The target is a type II toxin-antitoxin system RelE/ParE family toxin from Chitinophagaceae.

Target sequence: MKVFSVLFTPEAKNDTLKARNWYERHNIGLARSFQECLDSKIESLKRNPLAASYLYKNLRSSKIKRFPYNIIYKVSGNQIQIIAIFHHSRNPREWKKRI

Starting minibinder: MSKVEKKVELAIKLLKKAVKKGRDSVFDIFLILNDVVSDMDYEEMKEFLRLFAKRVKESGFPPKVRKAIRTWIENNAKFRSPEFRKEIKRNM

This is the structural model for those sequences.
């Protein structure tokens, strides 16, 4: 059985914190729901990291359920590297600069 | 009717239904709207925000609900150009 580890880049960690803080300022239940949906997607990716559509170069994108955010990631060996947690209204050029 | 236009009308319908049932908290409103736009890309989000702001202005939501919707719109437009943000504010 192949086991995938997950690593967030510093930028992706910051993306997550910014999103959580933004929802928390409006309602703590939204922040909790965002984190739960993100965690659920991460676990899904660990089971099948290649299910998501190819996005750009060697990067893939997967939608976070019920929130207008995507996980931008790449797979190298047994590692899933999270490059961005990215709002749908944000210009994709910004995460492309991270690679 | 375009995909984005259909989603705007769906958002209005769902919000009106939620308000009628007393499900009008910030939590309820944001989750409805987040879910409606969860499959949109960068350009679709821009068009959604533009059309939705106009439709909300026309829809007669209670002040509390309208404030929550405006907050959601502003937060989802914050990554856009200053010109677009001004346009959105004029239409709210």
């Amino acid at each position: 059985m192949k086991v995938f580890s997950v690593l967030f880049t510093p930028e992706a960690k910051n993306d997550t914190l910014k999103a959580r803080n933004w929802y928390e300022r409006h309602n703590i239940g939204l922040a909790r729901s965002f984190q739960e949906c993100l965690d659920s997607k991460i676990e899904s990716l660990k089971r099948n990291p290649l299910a998501a559509s190819y996005l750009y170069k060697n990067l893939r994108s997967s939608k976070i359920k019920r929130f207008p955010y995507n996980i931008i990631y790449k797979v190298s060996g047994n590692q899933i590297q999270i490059i961005a947690i990215f709002h749908h209204s944000r210009n994709p050029r910004e995460w492309k600069k991270r690679i | 009717m375009s995909k984005v236009e259909k989603k705007v009308e769906l958002a209005i319908k769902l919000l009106k239904k939620a308000v009628k049932k007393g499900r009008d908290s910030v939590f309820d409103i944001f989750l409805i709207l987040n879910d409606v736009v969860s499959d949109m890309d960068y350009e679709e989000m821009k068009e959604f925000l533009r059309l939705f702001a106009k439709r909300v202005k026309e829809s007669g939501f209670p002040p509390k609900v309208r404030k929550a919707i405006r907050t959601w719109i502003e937060n989802n437009a914050k990554f856009r150009s200053p010109e677009f943000r001004k346009e959105i504010k004029r239409n709210m």

Every structure and binding outcome here is a computational prediction, not a measurement.

The first variant gives the binder histidine in place of Phe27, phenylalanine in place of Asn34 and alanine in place of Val37. Predicted binding is far weaker. Originally, Phe27 rests on target Asn27, Gly29 and Leu30, Asn34 on target Phe67 and Pro68, and Val37 on that same proline. A ring at 34 may crowd this patch, but no reliable complex emerges to confirm it. The starting design remains the current lead.

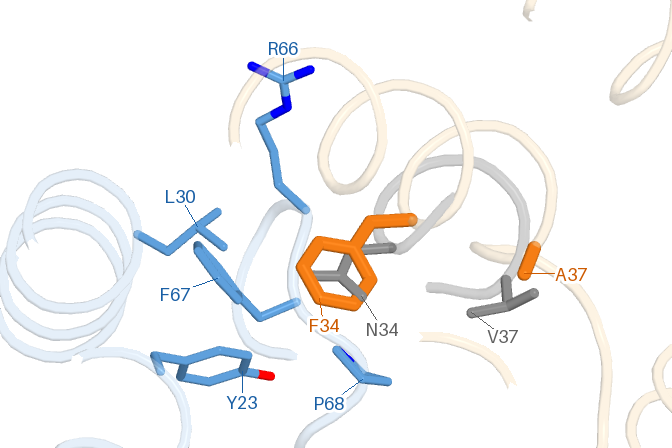
Phenylalanine in place of Asn34 and alanine in place of Val37 near target Phe67 and Pro68, with old side chains gray, new ones orange and target residues blue. These views use one predicted model apiece and draw its polar contacts as dashes; the text counts only contacts that most of the models share.

With glutamate in place of Asp35 and tyrosine in place of Asn75, the predicted effect is positive. Asn75 hydrogen-bonds to target Trp22 and His26; tyrosine instead lies against Trp22, Tyr23 and His87 and bonds to Tyr69. A ring plausibly suits these aromatic neighbors, while position 35 only grazes target Arg66 either way. Both changes enter the current lead.

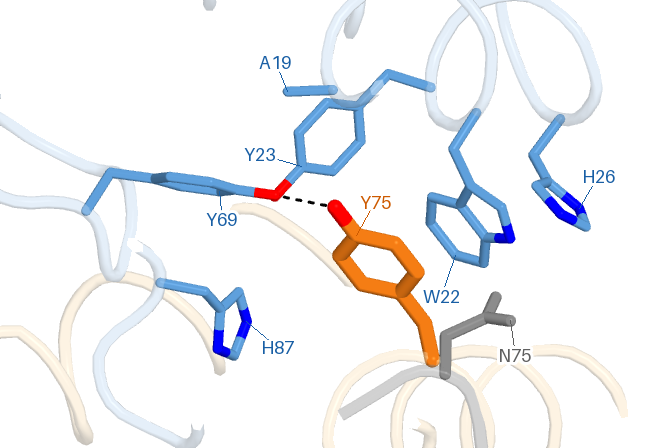
Tyrosine in place of Asn75, with target Trp22, Tyr23, Tyr69 and His87.

Lysine in place of Tyr75 and tyrosine in place of Arg80 are predicted to weaken binding greatly. The binder cannot be placed with confidence. Losing both the aromatic contacts around target Trp22 and the hydrogen bonds from Arg80 to target Ser89 could account for this.

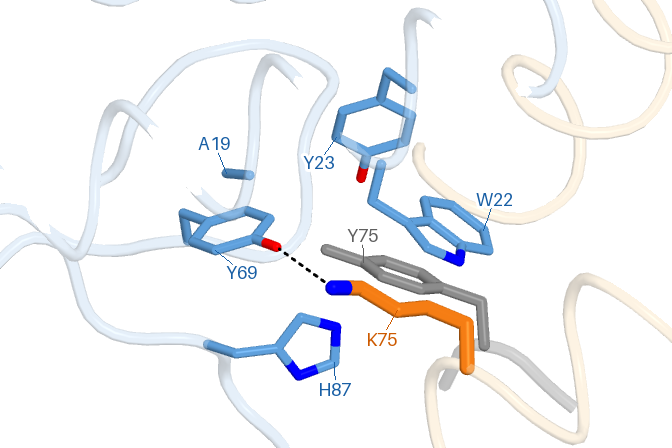
Lysine in place of Tyr75, with target Trp22, Tyr23 and Tyr69.

A variant with methionine in place of Lys78 and serine in place of Phe79 underperforms in silico. Position 78 gives up a marginal contact with target Trp22. Serine keeps the ring's contact with target Arg90 but loses His87, suggesting it is too small to span the pair.

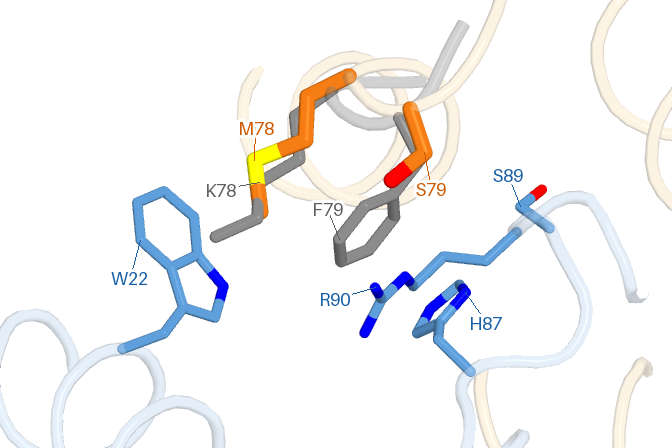
Serine in place of Phe79 and methionine in place of Lys78, with target Trp22, His87 and Arg90.

Glutamine in place of Leu31 and methionine in place of Leu49 leave predicted binding about the same. Leu31 sits against target Leu30 and Phe67, whereas glutamine merely brushes Ser33, so the leucine's contacts seem dispensable here. Position 49 stays at the edge of target Ser89. Neither change is kept.

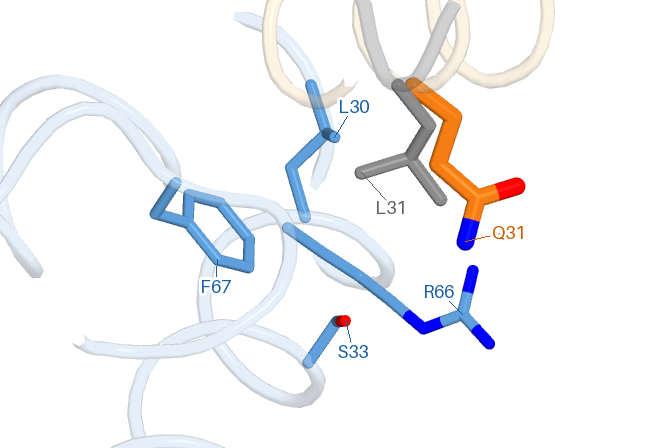
Glutamine in place of Leu31, with target Leu30, Ser33 and Phe67.

For leucine in place of both Phe30 and Asn76, the predicted effect is negative. Position 30 retains target Trp22 and Leu30 but no longer reaches Tyr23. Leu76 keeps a backbone hydrogen bond to target Ser89, but its nonpolar side chain cannot bond to His87. Either loss could matter.

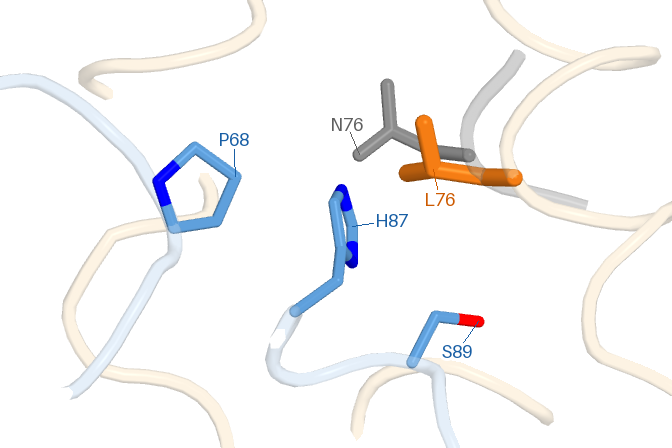
Leucine in place of Asn76, with target His87 and Ser89.

Glutamine in place of Val26 and tyrosine in place of Phe79 are roughly neutral in silico. Glutamine meets target His26 more fully than valine does, while binder Leu31 loses target Phe67. Tyrosine covers target His87 and Arg90 like phenylalanine, its hydroxyl apparently adding little. The current lead stands.

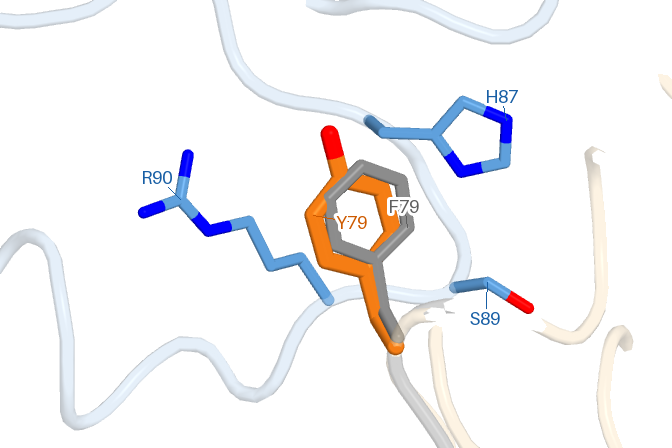
Tyrosine in place of Phe79, with target His87 and Arg90.

With tyrosine in place of Phe27 and leucine in place of Phe79, predicted binding is far stronger. Both positions keep their target partners: Asn27, Gly29 and Leu30 for the tyrosine, His87 and Arg90 for the leucine. Binder Phe30 gains target His26 and Asn76 gains a hydrogen bond to target Ser89, but other contacts lapse, including the bond from Tyr75 to target Tyr69. The contacts do not explain so large a gain. This variant becomes the current lead.

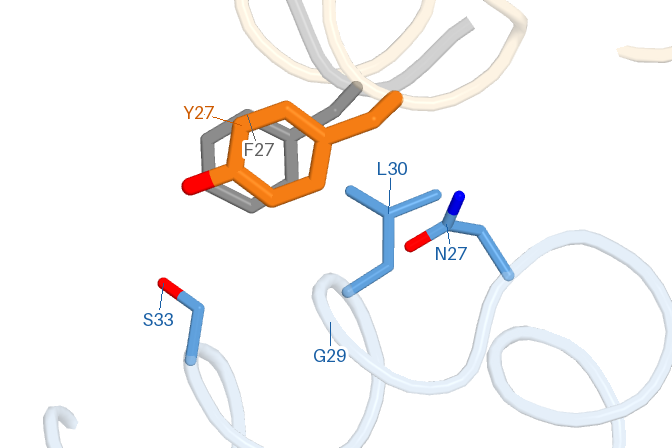
Tyrosine in place of Phe27, with target Asn27, Gly29, Leu30 and Ser33.

Valine in place of Met40, with phenylalanine in place of both Tyr42 and Tyr75, is predicted to weaken binding. Position 40 keeps its backbone bond to target His88, and position 75 stays on target Trp22. Phe42 still lines the target stretch from Ser89 to Pro92 but loses the hydrogen bond to Asn91. The missing hydroxyls may matter, as may binder Met45 leaving His88.

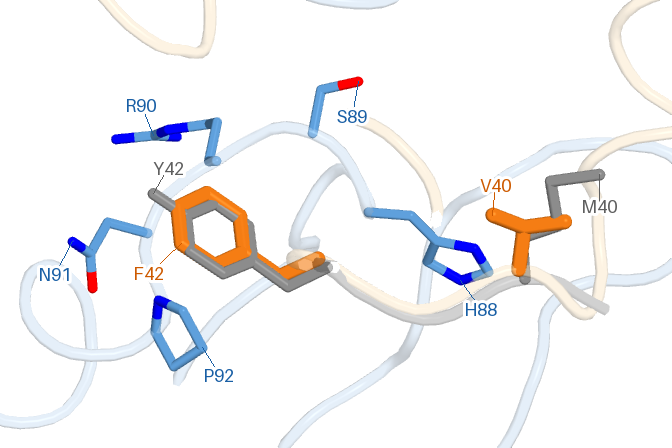
Phenylalanine in place of Tyr42 and valine in place of Met40, with target His88 through Pro92.

Given valine in place of Tyr75, leucine in place of Asn76 and aspartate in place of Leu79, the design underperforms severely in silico. No dependable binding arrangement is found. Plausibly too much goes at once: the ring on target Trp22, the amide bonding to His87 and Ser89, and the nonpolar cover over His87 and Arg90.

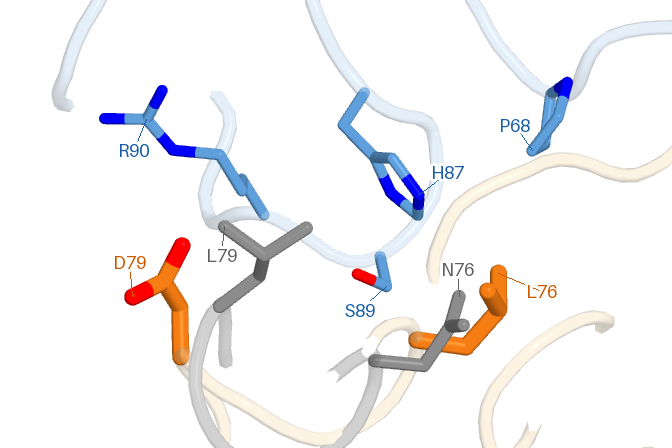
Leucine in place of Asn76 and aspartate in place of Leu79, with target His87, Ser89 and Arg90.

Next come tryptophan in place of Phe30, tyrosine in place of Met40 and glutamate in place of Arg80. The predicted effect is strongly negative. Position 30 trades target Trp22 for Tyr23, while 40 and 80 keep their contacts. The bulkier ring may shift the binder, since Val26 leaves target His26, Leu79 leaves target Arg90 and Asn76 loses its bond to target Ser89.

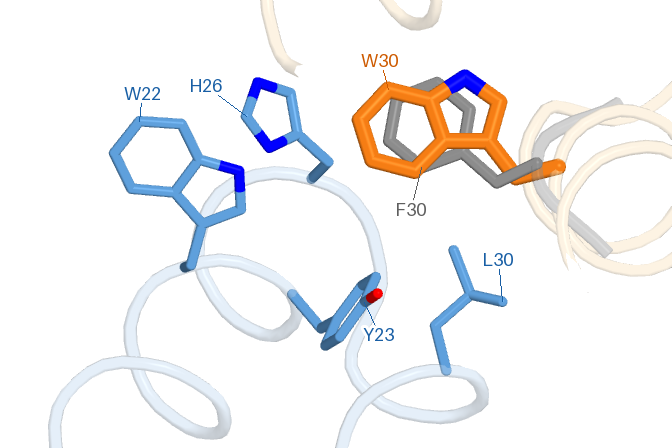
Tryptophan in place of Phe30, with target Trp22, Tyr23, His26 and Leu30.

Phenylalanine in place of Glu35, lysine in place of Tyr42 and isoleucine in place of Leu79 make predicted binding much weaker. Isoleucine keeps leucine's partners, but position 35 loosens from target Arg66. Lysine only skims the target stretch that Tyr42 covers, perhaps because it lacks a flat face and brings positive charge near target Arg90.

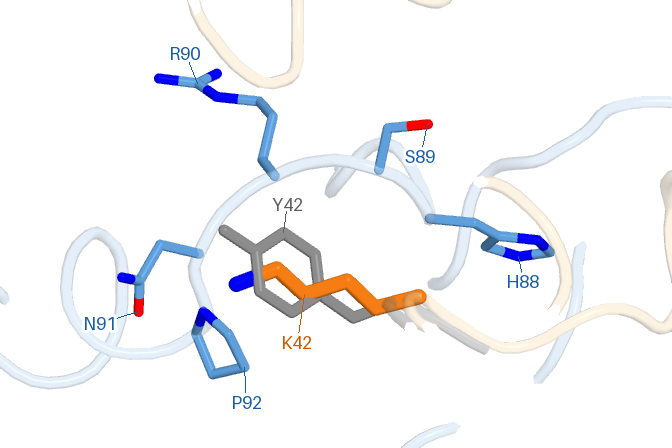
Lysine in place of Tyr42, with target His88 through Pro92.

The variant carrying methionine in place of Tyr42 and phenylalanine in place of Tyr75 underperforms in silico. Met42 gains a backbone bond with target His88 but loses the Ser89 contact and the Asn91 hydrogen bond, so a flexible chain seems an incomplete substitute. Phe75 still meets target Trp22, and its contacts reveal no cost.

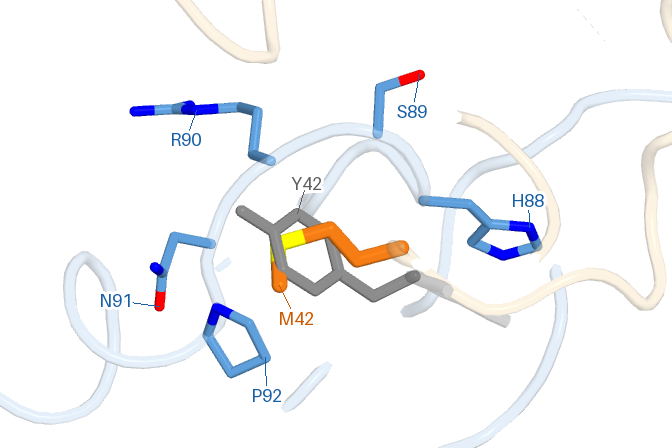
Methionine in place of Tyr42, with target His88 through Pro92.

With aspartate in place of Asn34 and glutamate in place of Tyr42, predicted binding is weaker. Asp34 stays on target Phe67 and Pro68 and adds a hydrogen bond to Tyr23. Of the tyrosine's target partners, Glu42 keeps only Pro92, a loss that probably outweighs the new bond.

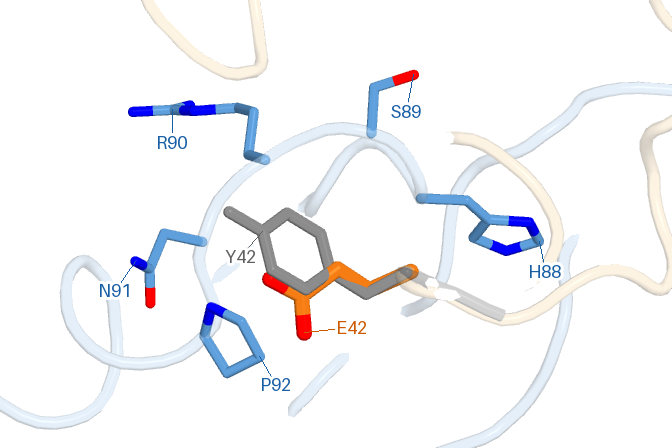
Glutamate in place of Tyr42, with target His88 through Pro92.

Glycine in place of Asn34, lysine in place of Glu35 and tryptophan in place of Tyr42 have little net predicted effect. Positions 34 and 35 loosen from target Arg66 through Pro68. Tryptophan preserves the coverage of target Ser89 through Pro92 and bonds to the Ser89 backbone, suggesting that another hydrogen-bonding ring can serve. The changes are not carried forward.

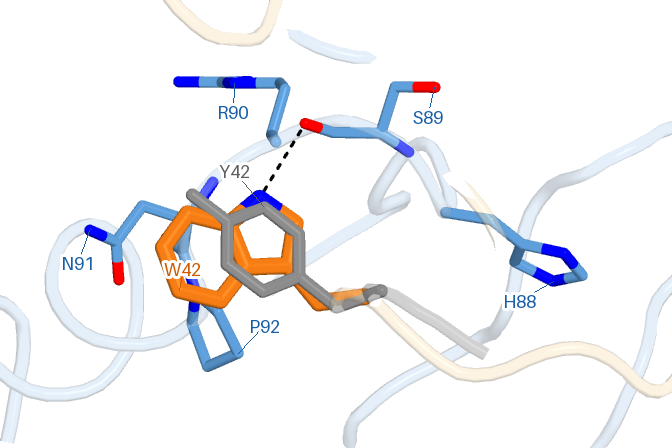
Tryptophan in place of Tyr42, with target His88 through Pro92.

Methionine in place of Leu31, lysine in place of the binder's Arg66 and threonine in place of Arg80 are predicted to strengthen binding. Where leucine now only grazes target Leu30, the longer, flexible methionine settles on target Leu30, Arg66 and Phe67. Thr80 turns a faint contact with target Ser89 into a hydrogen bond to its backbone. Either could contribute; binder position 66 has no lasting target contact before or after. All three changes join the current lead.

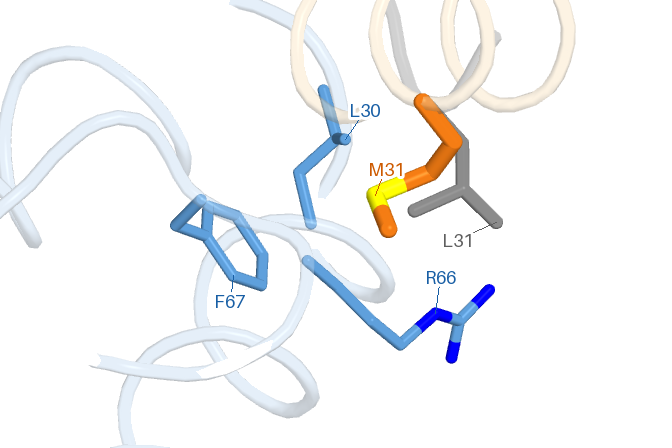
Methionine in place of Leu31, with target Leu30, Arg66 and Phe67.

For aspartate in place of Glu35, glutamine in place of Lys46 and phenylalanine in place of Leu79, the predicted effect is negative. The shorter acid loses the salt bridge that Glu35 now makes with target Arg66. Phe79 keeps target His87 and Arg90, but its bulk may disturb neighboring Asn76 and Thr80, which lose their bonds to target Ser89. Position 46 stays off the interface.

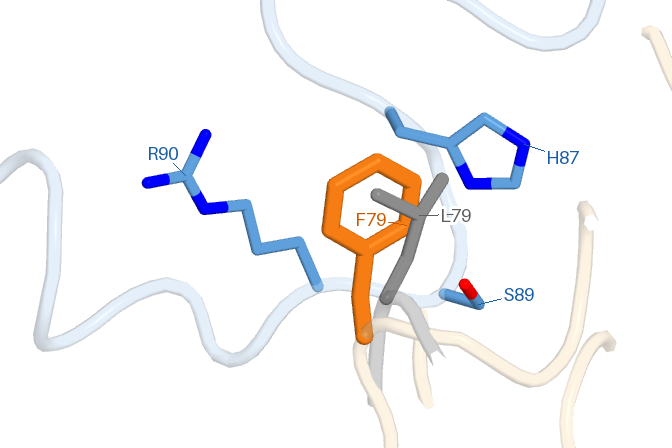
Phenylalanine in place of Leu79, with target His87, Ser89 and Arg90.

A variant pairing aspartate in place of Glu35 with leucine in place of Tyr75 underperforms in silico. Aspartate touches target Arg66 and forms a backbone bond with it, but again lacks the salt bridge. Leu75 keeps target Trp22 and adds His26, while binder Phe30 loses Trp22. The missing charge pair or the altered aromatic packing may be responsible.

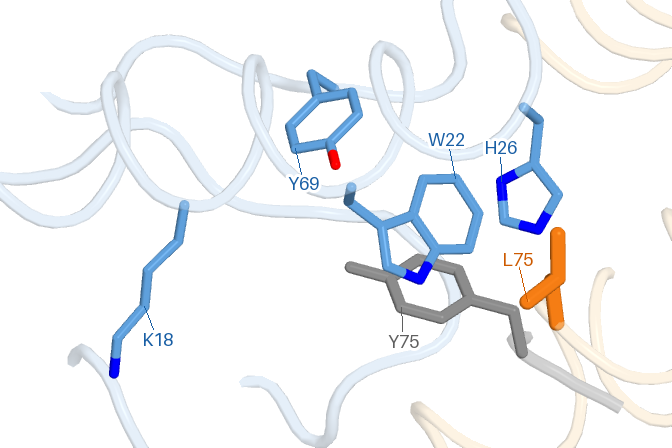
Leucine in place of Tyr75, with target Trp22, His26 and Tyr69.

The best design overall carries Tyr27, Met31, Glu35, Lys66, Tyr75, Leu79 and Thr80. Its interface is confidently modelled, and predicted binding is far stronger than at the start.

Final sequence: MSKVEKKVELAIKLLKKAVKKGRDSVYDIFMILNEVVSDMDYEEMKEFLRLFAKRVKESGFPPKVKKAIRTWIEYNAKLTSPEFRKEIKRNM

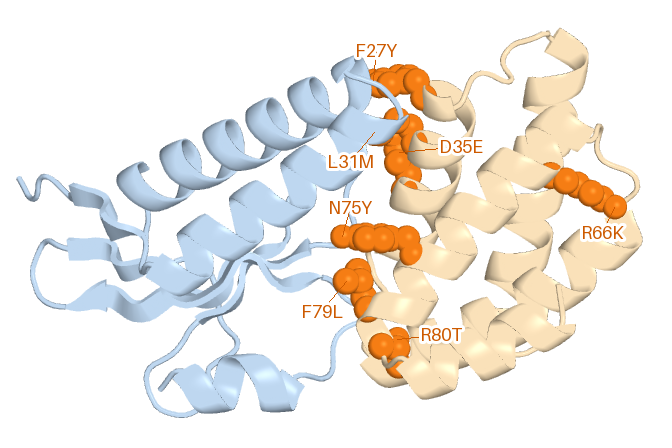
The final complex, with the target pale blue, the binder pale orange and side chains that differ from the start as orange spheres.

Because changes always come in groups, preferences at single positions are inferences. Against the target surface from Trp22 to Ser33, the predictions favor binder aromatics: tyrosine at 27 and 75 and phenylalanine at 30. Around target Arg66 and Phe67 they favor reach, with methionine at 31 and glutamate over aspartate at 35, although neutral variants carry glutamine at 31 or lysine at 35.

Along target His87 to Pro92, the predictions favor a ring able to hydrogen-bond at binder position 42, either tyrosine or tryptophan, together with leucine at 79 and compact polar side chains at 76 and 80, namely asparagine and threonine. They disfavor variants that replace Tyr75, put a charged or flexible chain at 42, remove the amide at 76, put serine or aspartate at 79, or add bulk at 30 or 34.